# Designing a nanobody against TsaB

The target is TsaB from Lactobacillaceae, the type 1 dimerization subunit of the tRNA (adenosine(37)-N6)-threonylcarbamoyltransferase complex.

Target sequence: MKILAFDTSNQPLTVSLAEDNQVKRVFSTNEARNHSIQLLPAIQETIAAQNWTLTDIDRIIVAQGPGSFTGLRIGITVAKVLADTLKIDLVGVSSLAVLAEQVTSQGLIVPLFNARNENVFAGVYREGNNILADAHQPIANLFNWLQTYDEPIIFLGDTDVFSALITETFGARAHMLTPSESLPDGQGIVSLGIQASPVINIADFNPQYLRKTQAELNWLAAHPGEDNPENYVFEV

Starting nanobody, numbered sequentially rather than by an antibody scheme: QVQLQESGGGLVQAGGSLRLSCAASGNSISNYFMGWYRQAPGKEREFVAAINTDGDSSYADSVKGRFTISRDNAKNTVYLQMNSLKPEDTAVYYCASITKGYWGQGTQVTVSS

In silico complex, binder last:
Amino acid sequence: MKILAFDTSNQPLTVSLAEDNQVKRVFSTNEARNHSIQLLPAIQETIAAQNWTLTDIDRIIVAQGPGSFTGLRIGITVAKVLADTLKIDLVGVSSLAVLAEQVTSQGLIVPLFNARNENVFAGVYREGNNILADAHQPIANLFNWLQTYDEPIIFLGDTDVFSALITETFGARAHMLTPSESLPDGQGIVSLGIQASPVINIADFNPQYLRKTQAELNWLAAHPGEDNPENYVFEV
Amino acid sequence: QVQLQESGGGLVQAGGSLRLSCAASGNSISNYFMGWYRQAPGKEREFVAAINTDGDSSYADSVKGRFTISRDNAKNTVYLQMNSLKPEDTAVYYCASITKGYWGQGTQVTVSS
């Protein structure tokens, strides 16, 4: 199985080629604000460097979010167009799961992104399993959940913004990975996407923003107790 | 690569004490988040104690106040001092690098009533 995988959800931009679960070539760049300009050229150059063509690809794996609104739209749109045009499998994977897959650490693995107003996009992983679902939530709620465990906690992602709060809350239990300890190597997205089921209807494949839209919030206010955390874009 | 070797296990009476050692070889562990885990027969492996690179420690609720983790970076070694031992502390004890996922072979601790 020949795989094209890419992640535009956050910084950096990553493009990977794999045969089965073995990465053959990786392109990575930290110029996050240029994803719209760089993605298609990066895909073309990476494929050509491997002496492949787009028609050799059996599966596209794309990071589906959470992450940058613009970055996700670019990545998801390119993935949908390629999969539909070339009639190949399309798989979405969590951007938080991709981060967690990069580490072999023990304990509770907590990838998180800053969602402003003391909120995070975060999940909790242990031994490759998602034991707290990815969600948009107040960081205090995540911390309360983590305090029901006594295990070590490994944080990664947007840890700098929260470093003082993490240290004050967890002390010696917590370790925050440096960027060098959690650099994308292109393998995590491939490993996740090989095991995932392909999308049945490409038209229904959308970014997972995890943040509730205004329309979704208005609906929940009218229907208490029917919370669905699925993302969807509210038309303006 | 780091290799971890535990020692100091054995049979002890309830209320007694043991000191476990974890000697590391192959590389320095001074920059590693280190810990102790244990597994009783028929149970899942559980967390016991951890020590960060600054020497600050954290403990499972079941062992707080009875167990003390420490490190000696000059000897490339981590210790677990176990006091006021109870029969429920009977397990195989494993040393681990928490950040790197390395494990020792384990040492048996048996606490008789």

All structures and binding outcomes described here are computed predictions, not measurements.

## CDR1 and CDR3 around target P152

Candidate 1 makes three swaps in the binder: F33->W in CDR1, S58->T in CDR2 and I98->V in CDR3. Its predicted affinity sinks below that of the starting sequence, which remains the working design.

Binder F33 lies against target P152, I154, R173 and H175. The larger tryptophan instead covers target A172 through H175, giving up the nonpolar P152 and I154. Binder V98 also loses target I154, while T58 loses target A172. Poorer hydrophobic packing may explain the decline, although no single swap can be blamed.

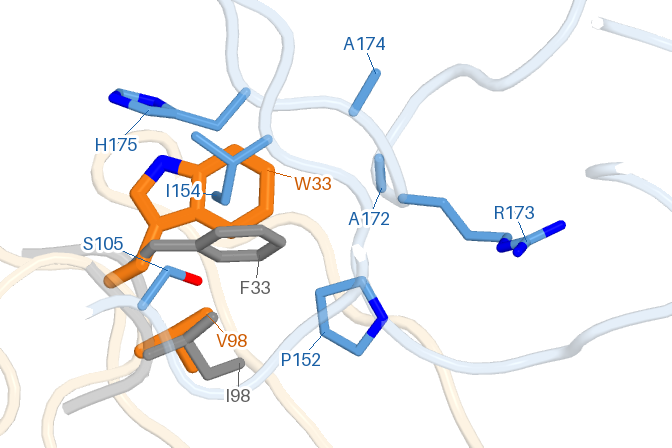
Binder swaps F33->W and I98->V, with old side chains in gray, new ones in orange, and target S105, P152, I154 and A172 through H175 in blue. These views use one predicted model apiece and draw its polar contacts as dashes; only those that persist from model to model count as bonds in the text.

Candidate 2 combines D56->E in CDR2 with I98->V and Y102->G in CDR3. The computed binding call is a gain, and all three swaps enter the working design.

Binder position 56 only grazes target A172 either way, and neither residue at binder position 102 holds a lasting contact. The main changes are along the CDR3 backbone. Binder position 98 trades its hydrogen bond with target Q106 for one with S105, which binder T99 releases, and binder G101 gains a main-chain bond with target T104. Binder F33 and V98 keep target P152 but leave I154. The flexible glycine may let the loop settle differently, though this candidate does not isolate it.

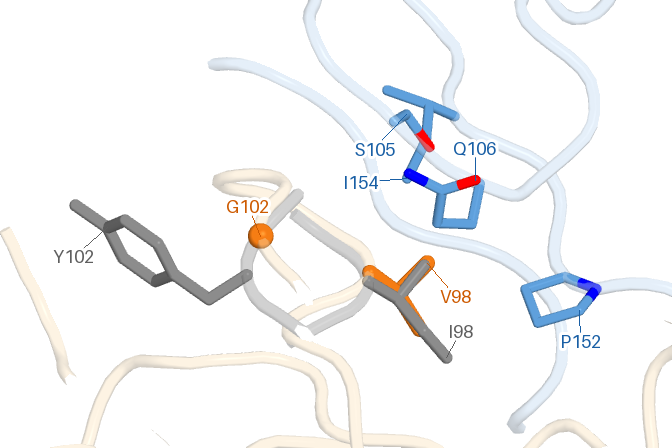
Binder swaps I98->V and Y102->G, with target S105, Q106, P152 and I154.

Candidate 3 carries F33->Y, E56->W and V98->D. The predicted binding verdict is sharply worsened, so the working design stands.

No reliable bound arrangement emerges, leaving only the old contacts to reason from. Binder V98 rests on target P152, whose nonpolar ring would do little to compensate an aspartate for losing its surrounding water. Added bulk at binder positions 33 and 56 could also contribute.

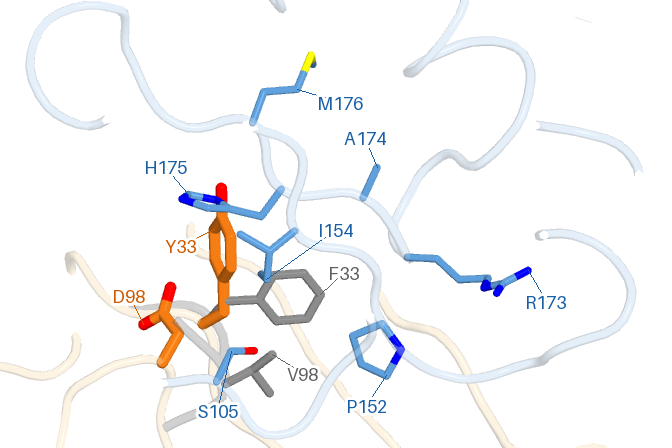
Binder swaps V98->D and F33->Y, overlaid on the working design's pose beside target S105, P152, I154 and R173 through M176.

## CDR2 and its neighbors near target A172

Candidate 4 alters CDR2 with A50->S, S57->P and S58->K. It is modelled as a far worse binder than the working design and is set aside.

The original residues make only glancing contact: binder A50 with target P152, binder S57 with target A172, and binder S58 with target A172 and R173. The variant cannot be placed with confidence. Proline might distort the backbone, or lysine might be repelled by target R173, but such faint contacts do not settle the cause.

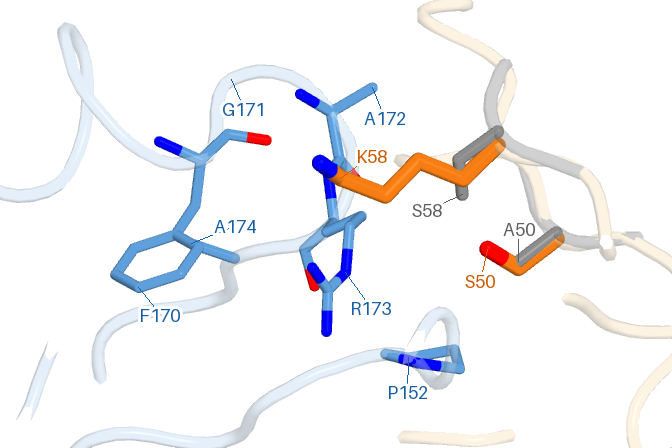
Binder swaps S58->K and A50->S, overlaid on the working design's pose beside target P152 and F170 through A174.

Candidate 5 joins N52->I in CDR2 to F33->Y and V98->W. We would expect binding to be much weaker than the working design's, and none of the swaps is kept.

Binder N52 merely brushes target A172, whereas binder F33 and V98 both press on target P152. Enlarging two side chains that share a small surface could crowd it. This remains conjecture, since the variant's position on the target is uncertain.

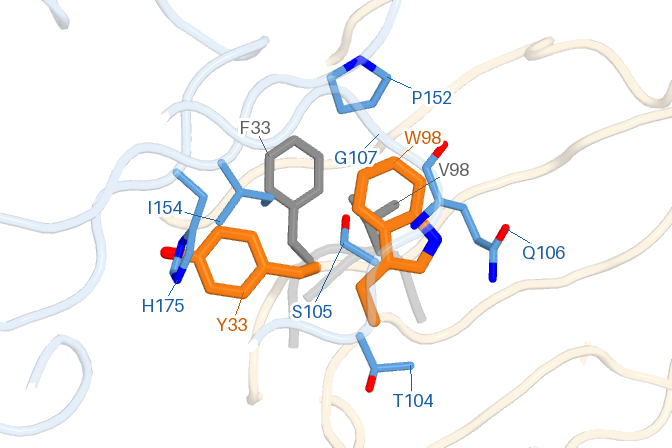
Binder swaps V98->W and F33->Y, overlaid on the working design's pose beside target T104 through G107, P152, I154 and H175.

## CDR3 between target T104 and H175

Candidate 6 introduces S28->I in CDR1, with T99->S and K100->L in CDR3. If these swaps go ahead, the working design is predicted to be the better binder by far, so it is retained.

Binder T99 sits against target H175, but serine, lacking threonine's methyl group, only skims target H175 and I154. That lost packing is a plausible cost. The other swaps change little in the contacts: binder position 28 still has no stable partner, and position 100 still grazes target T104.

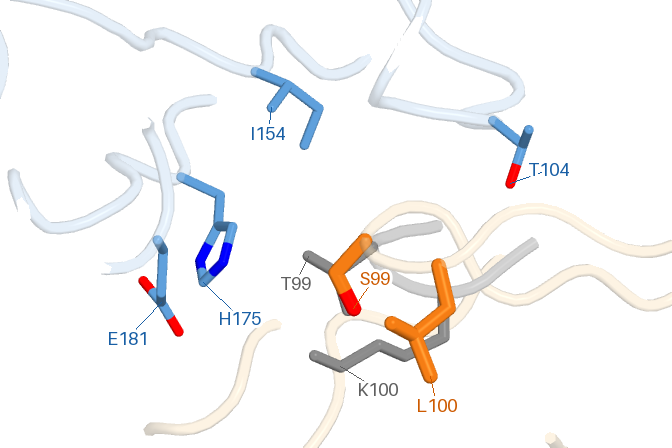
Binder swaps T99->S and K100->L, with target T104, I154, H175 and E181.

Candidate 7 has D54->K and E56->D in CDR2, together with V98->I. Its predicted affinity stays about level with that of the working design, which is kept.

Binder position 54 holds no lasting contact with either charge, and position 56 stays at the fringe of target A172. Binder I98, like valine, meets target P152 and bonds through its backbone to target S105. Two of candidate 2's swaps are thus undone without evident cost. This points toward Y102->G as the source of that earlier gain, although D54->K clouds the comparison.

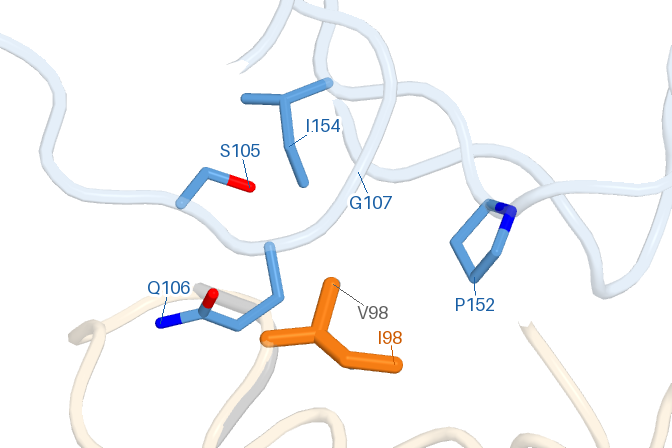
Binder swap V98->I, with target S105, Q106, G107, P152 and I154.

## Binder position 33 and the CDR3 backbone

Candidate 8 combines F33->Y, S57->T and K100->S. The computed binding call is a large loss, and the working design is unchanged.

Binder Y33 keeps phenylalanine's contacts with target P152, R173 and H175, and adds hydrogen bonds to the target backbone at A172 and R173. Binder positions 57 and 100 remain marginal. The contacts do not explain the loss. Burying a hydroxyl carries a desolvation cost, however, so extra hydrogen bonds need not be a net benefit.

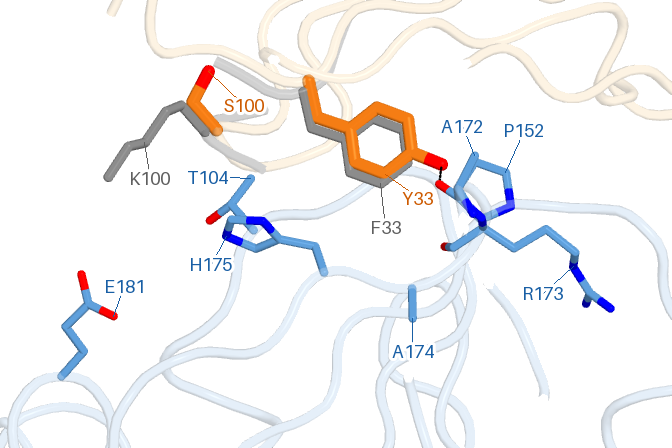
Binder swaps F33->Y and K100->S, with target T104, P152, A172 through H175 and E181.

Candidate 9 carries F33->Y, V98->F and G101->D. The modelled verdict is greatly worsened binding, and the swaps are dropped.

The new contacts cannot be read reliably. In the working design, binder V98 fits against target P152 and binder G101 pairs its backbone with target T104. A phenyl ring might overfill the first site, while a charged side chain might disturb the close approach at the second.

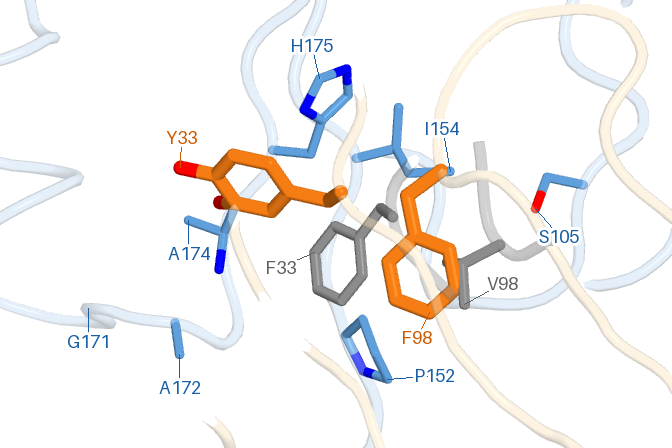
Binder swaps V98->F and F33->Y, with target S105, P152, I154, G171, A172, A174 and H175.

Candidate 10 makes the swaps F33->D, V98->Y and T99->A. It is predicted to be a much poorer binder than the working design and is not adopted.

All three original side chains lie against target P152, H175 or both. The swaps replace a ring with a charge, enlarge the valine and trim the threonine. Together they probably disrupt this packing, though there is no trustworthy bound structure to show how.

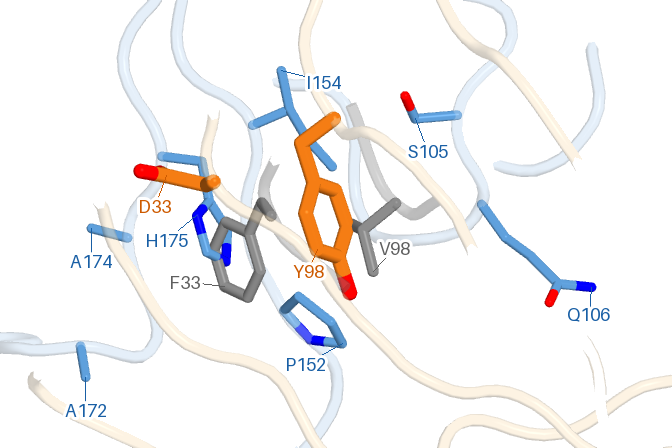
Binder swaps V98->Y and F33->D, with target S105, Q106, P152, I154, A172, A174 and H175.

Candidate 11 brings together F33->H, N52->D and V98->I. We would expect far weaker binding than from the working design, which stays in place.

Again the placement is unresolved. Isoleucine is tolerated in candidate 7, so suspicion falls on the other two swaps. Histidine offers target P152 a smaller, more polar ring than phenylalanine does, and aspartate puts a charge where binder N52 brushes target A172.

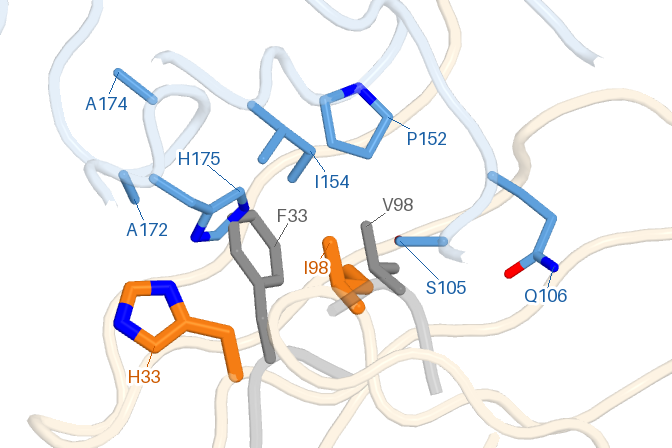
Binder swaps V98->I and F33->H, with target S105, Q106, P152, I154, A172, A174 and H175.

Candidate 12 pairs Y59->F in CDR2 with K100->R and G101->A. If these swaps are made, the working design is expected to remain much the better binder, so they are left out.

Binder positions 59 and 100 still only skim target D150 and T104, respectively. Binder A101 preserves glycine's main-chain bond with target T104 and adds further hydrogen bonding to it, while binder W103 gains a bond to target Q106. Nothing in these contacts accounts for the loss. One possibility is that the loop favors a conformation that comes more easily to glycine.

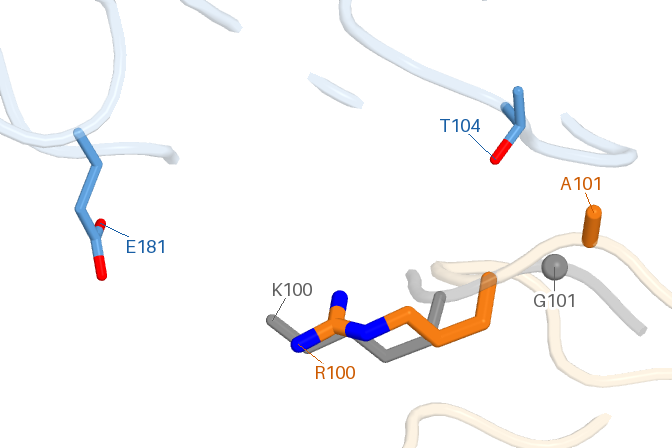
Binder swaps G101->A and K100->R, with target T104 and E181.

## The CDR2 edge and the target P152 patch

Candidate 13 contains F33->Q, N52->W and Y59->R. Its predicted affinity falls far below the working design's, and it goes no further.

Glutamine removes the ring that covers target P152, R173 and H175, and tryptophan adds bulk near target A172. Arginine could in principle pair with target D150, which binder Y59 grazes, but no dependable complex is obtained to support such a salt bridge.

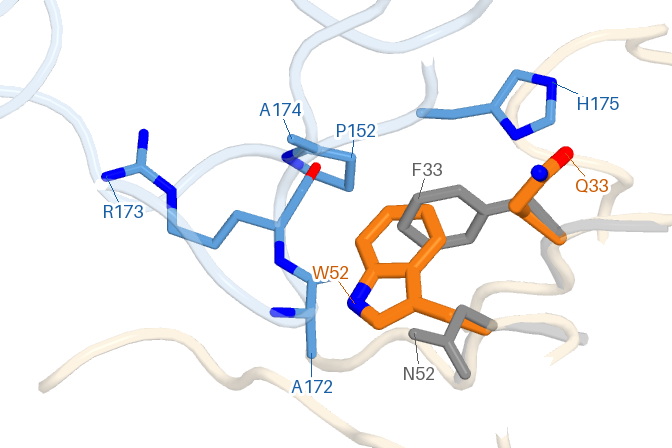
Binder swaps F33->Q and N52->W, overlaid on the working design's pose beside target P152 and A172 through H175.

Candidate 14 combines A50->G, V98->I and K100->N. The computed binding call is a gain, and all three swaps pass into the working design.

Binder G50 gives up alanine's faint contact with target P152. Binder I98 retains valine's contacts with target S105 and P152, and binder N100 grazes target T104 as lysine does. Nearby, the backbone of binder G102 gains a hydrogen bond to target Q106. A better-seated CDR3 may explain the gain, but the credit belongs to the swaps as a set.

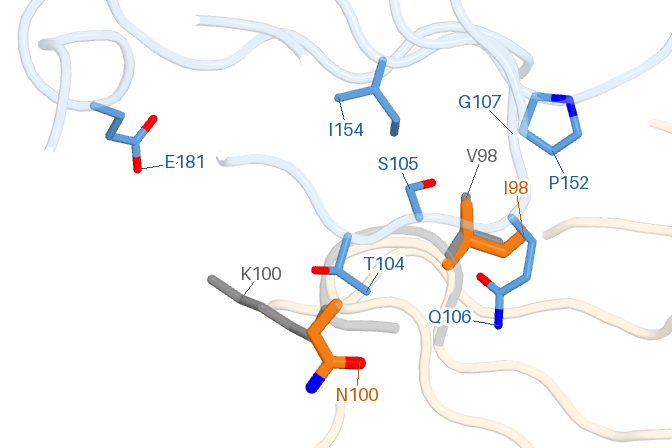
Binder swaps V98->I and K100->N, with target T104 through G107, P152, I154 and E181.

## The interface as a whole

The best design overall is candidate 14: QVQLQESGGGLVQAGGSLRLSCAASGNSISNYFMGWYRQAPGKEREFVAGINTDGESSYADSVKGRFTISRDNAKNTVYLQMNSLKPEDTAVYYCASITNGGWGQGTQVTVSS

It differs from the start by A50->G, D56->E, K100->N and Y102->G, with position 98 back at isoleucine. It is predicted to bind better than the starting nanobody, and its interface is modelled with moderate confidence.

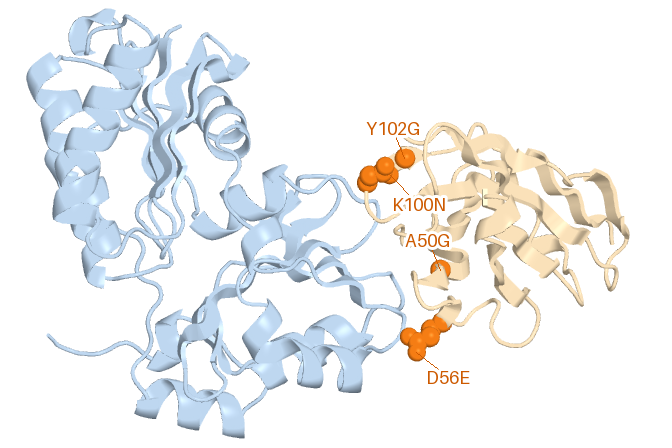
The whole final complex, with the target in pale blue, the binder in pale orange and the side chains that differ from the start as orange spheres.

The predictions favor nonpolar packing around target P152, with phenylalanine at binder position 33 and a compact branched residue, isoleucine or valine, at 98. They also favor a CDR3 whose backbone follows the target loop, with binder G101, I98 and G102 bonding to target T104, S105 and Q106, respectively. Glycine appears to suit binder positions 101 and 102, and threonine is the safer choice at 99.

The framework carries the rest, although no candidate varies it. Binder F47 covers target D150, E151 and P152, and the aromatic binder residues Y37 and W103 meet target Q106. Binder D61 makes a backbone hydrogen bond to target D150 despite their like charges.

The predictions disfavor aromatic or acidic residues at binder position 98, and every candidate that replaces F33 fares worse, though these swaps always come with others. They also caution against choosing a design for added hydrogen bonds alone.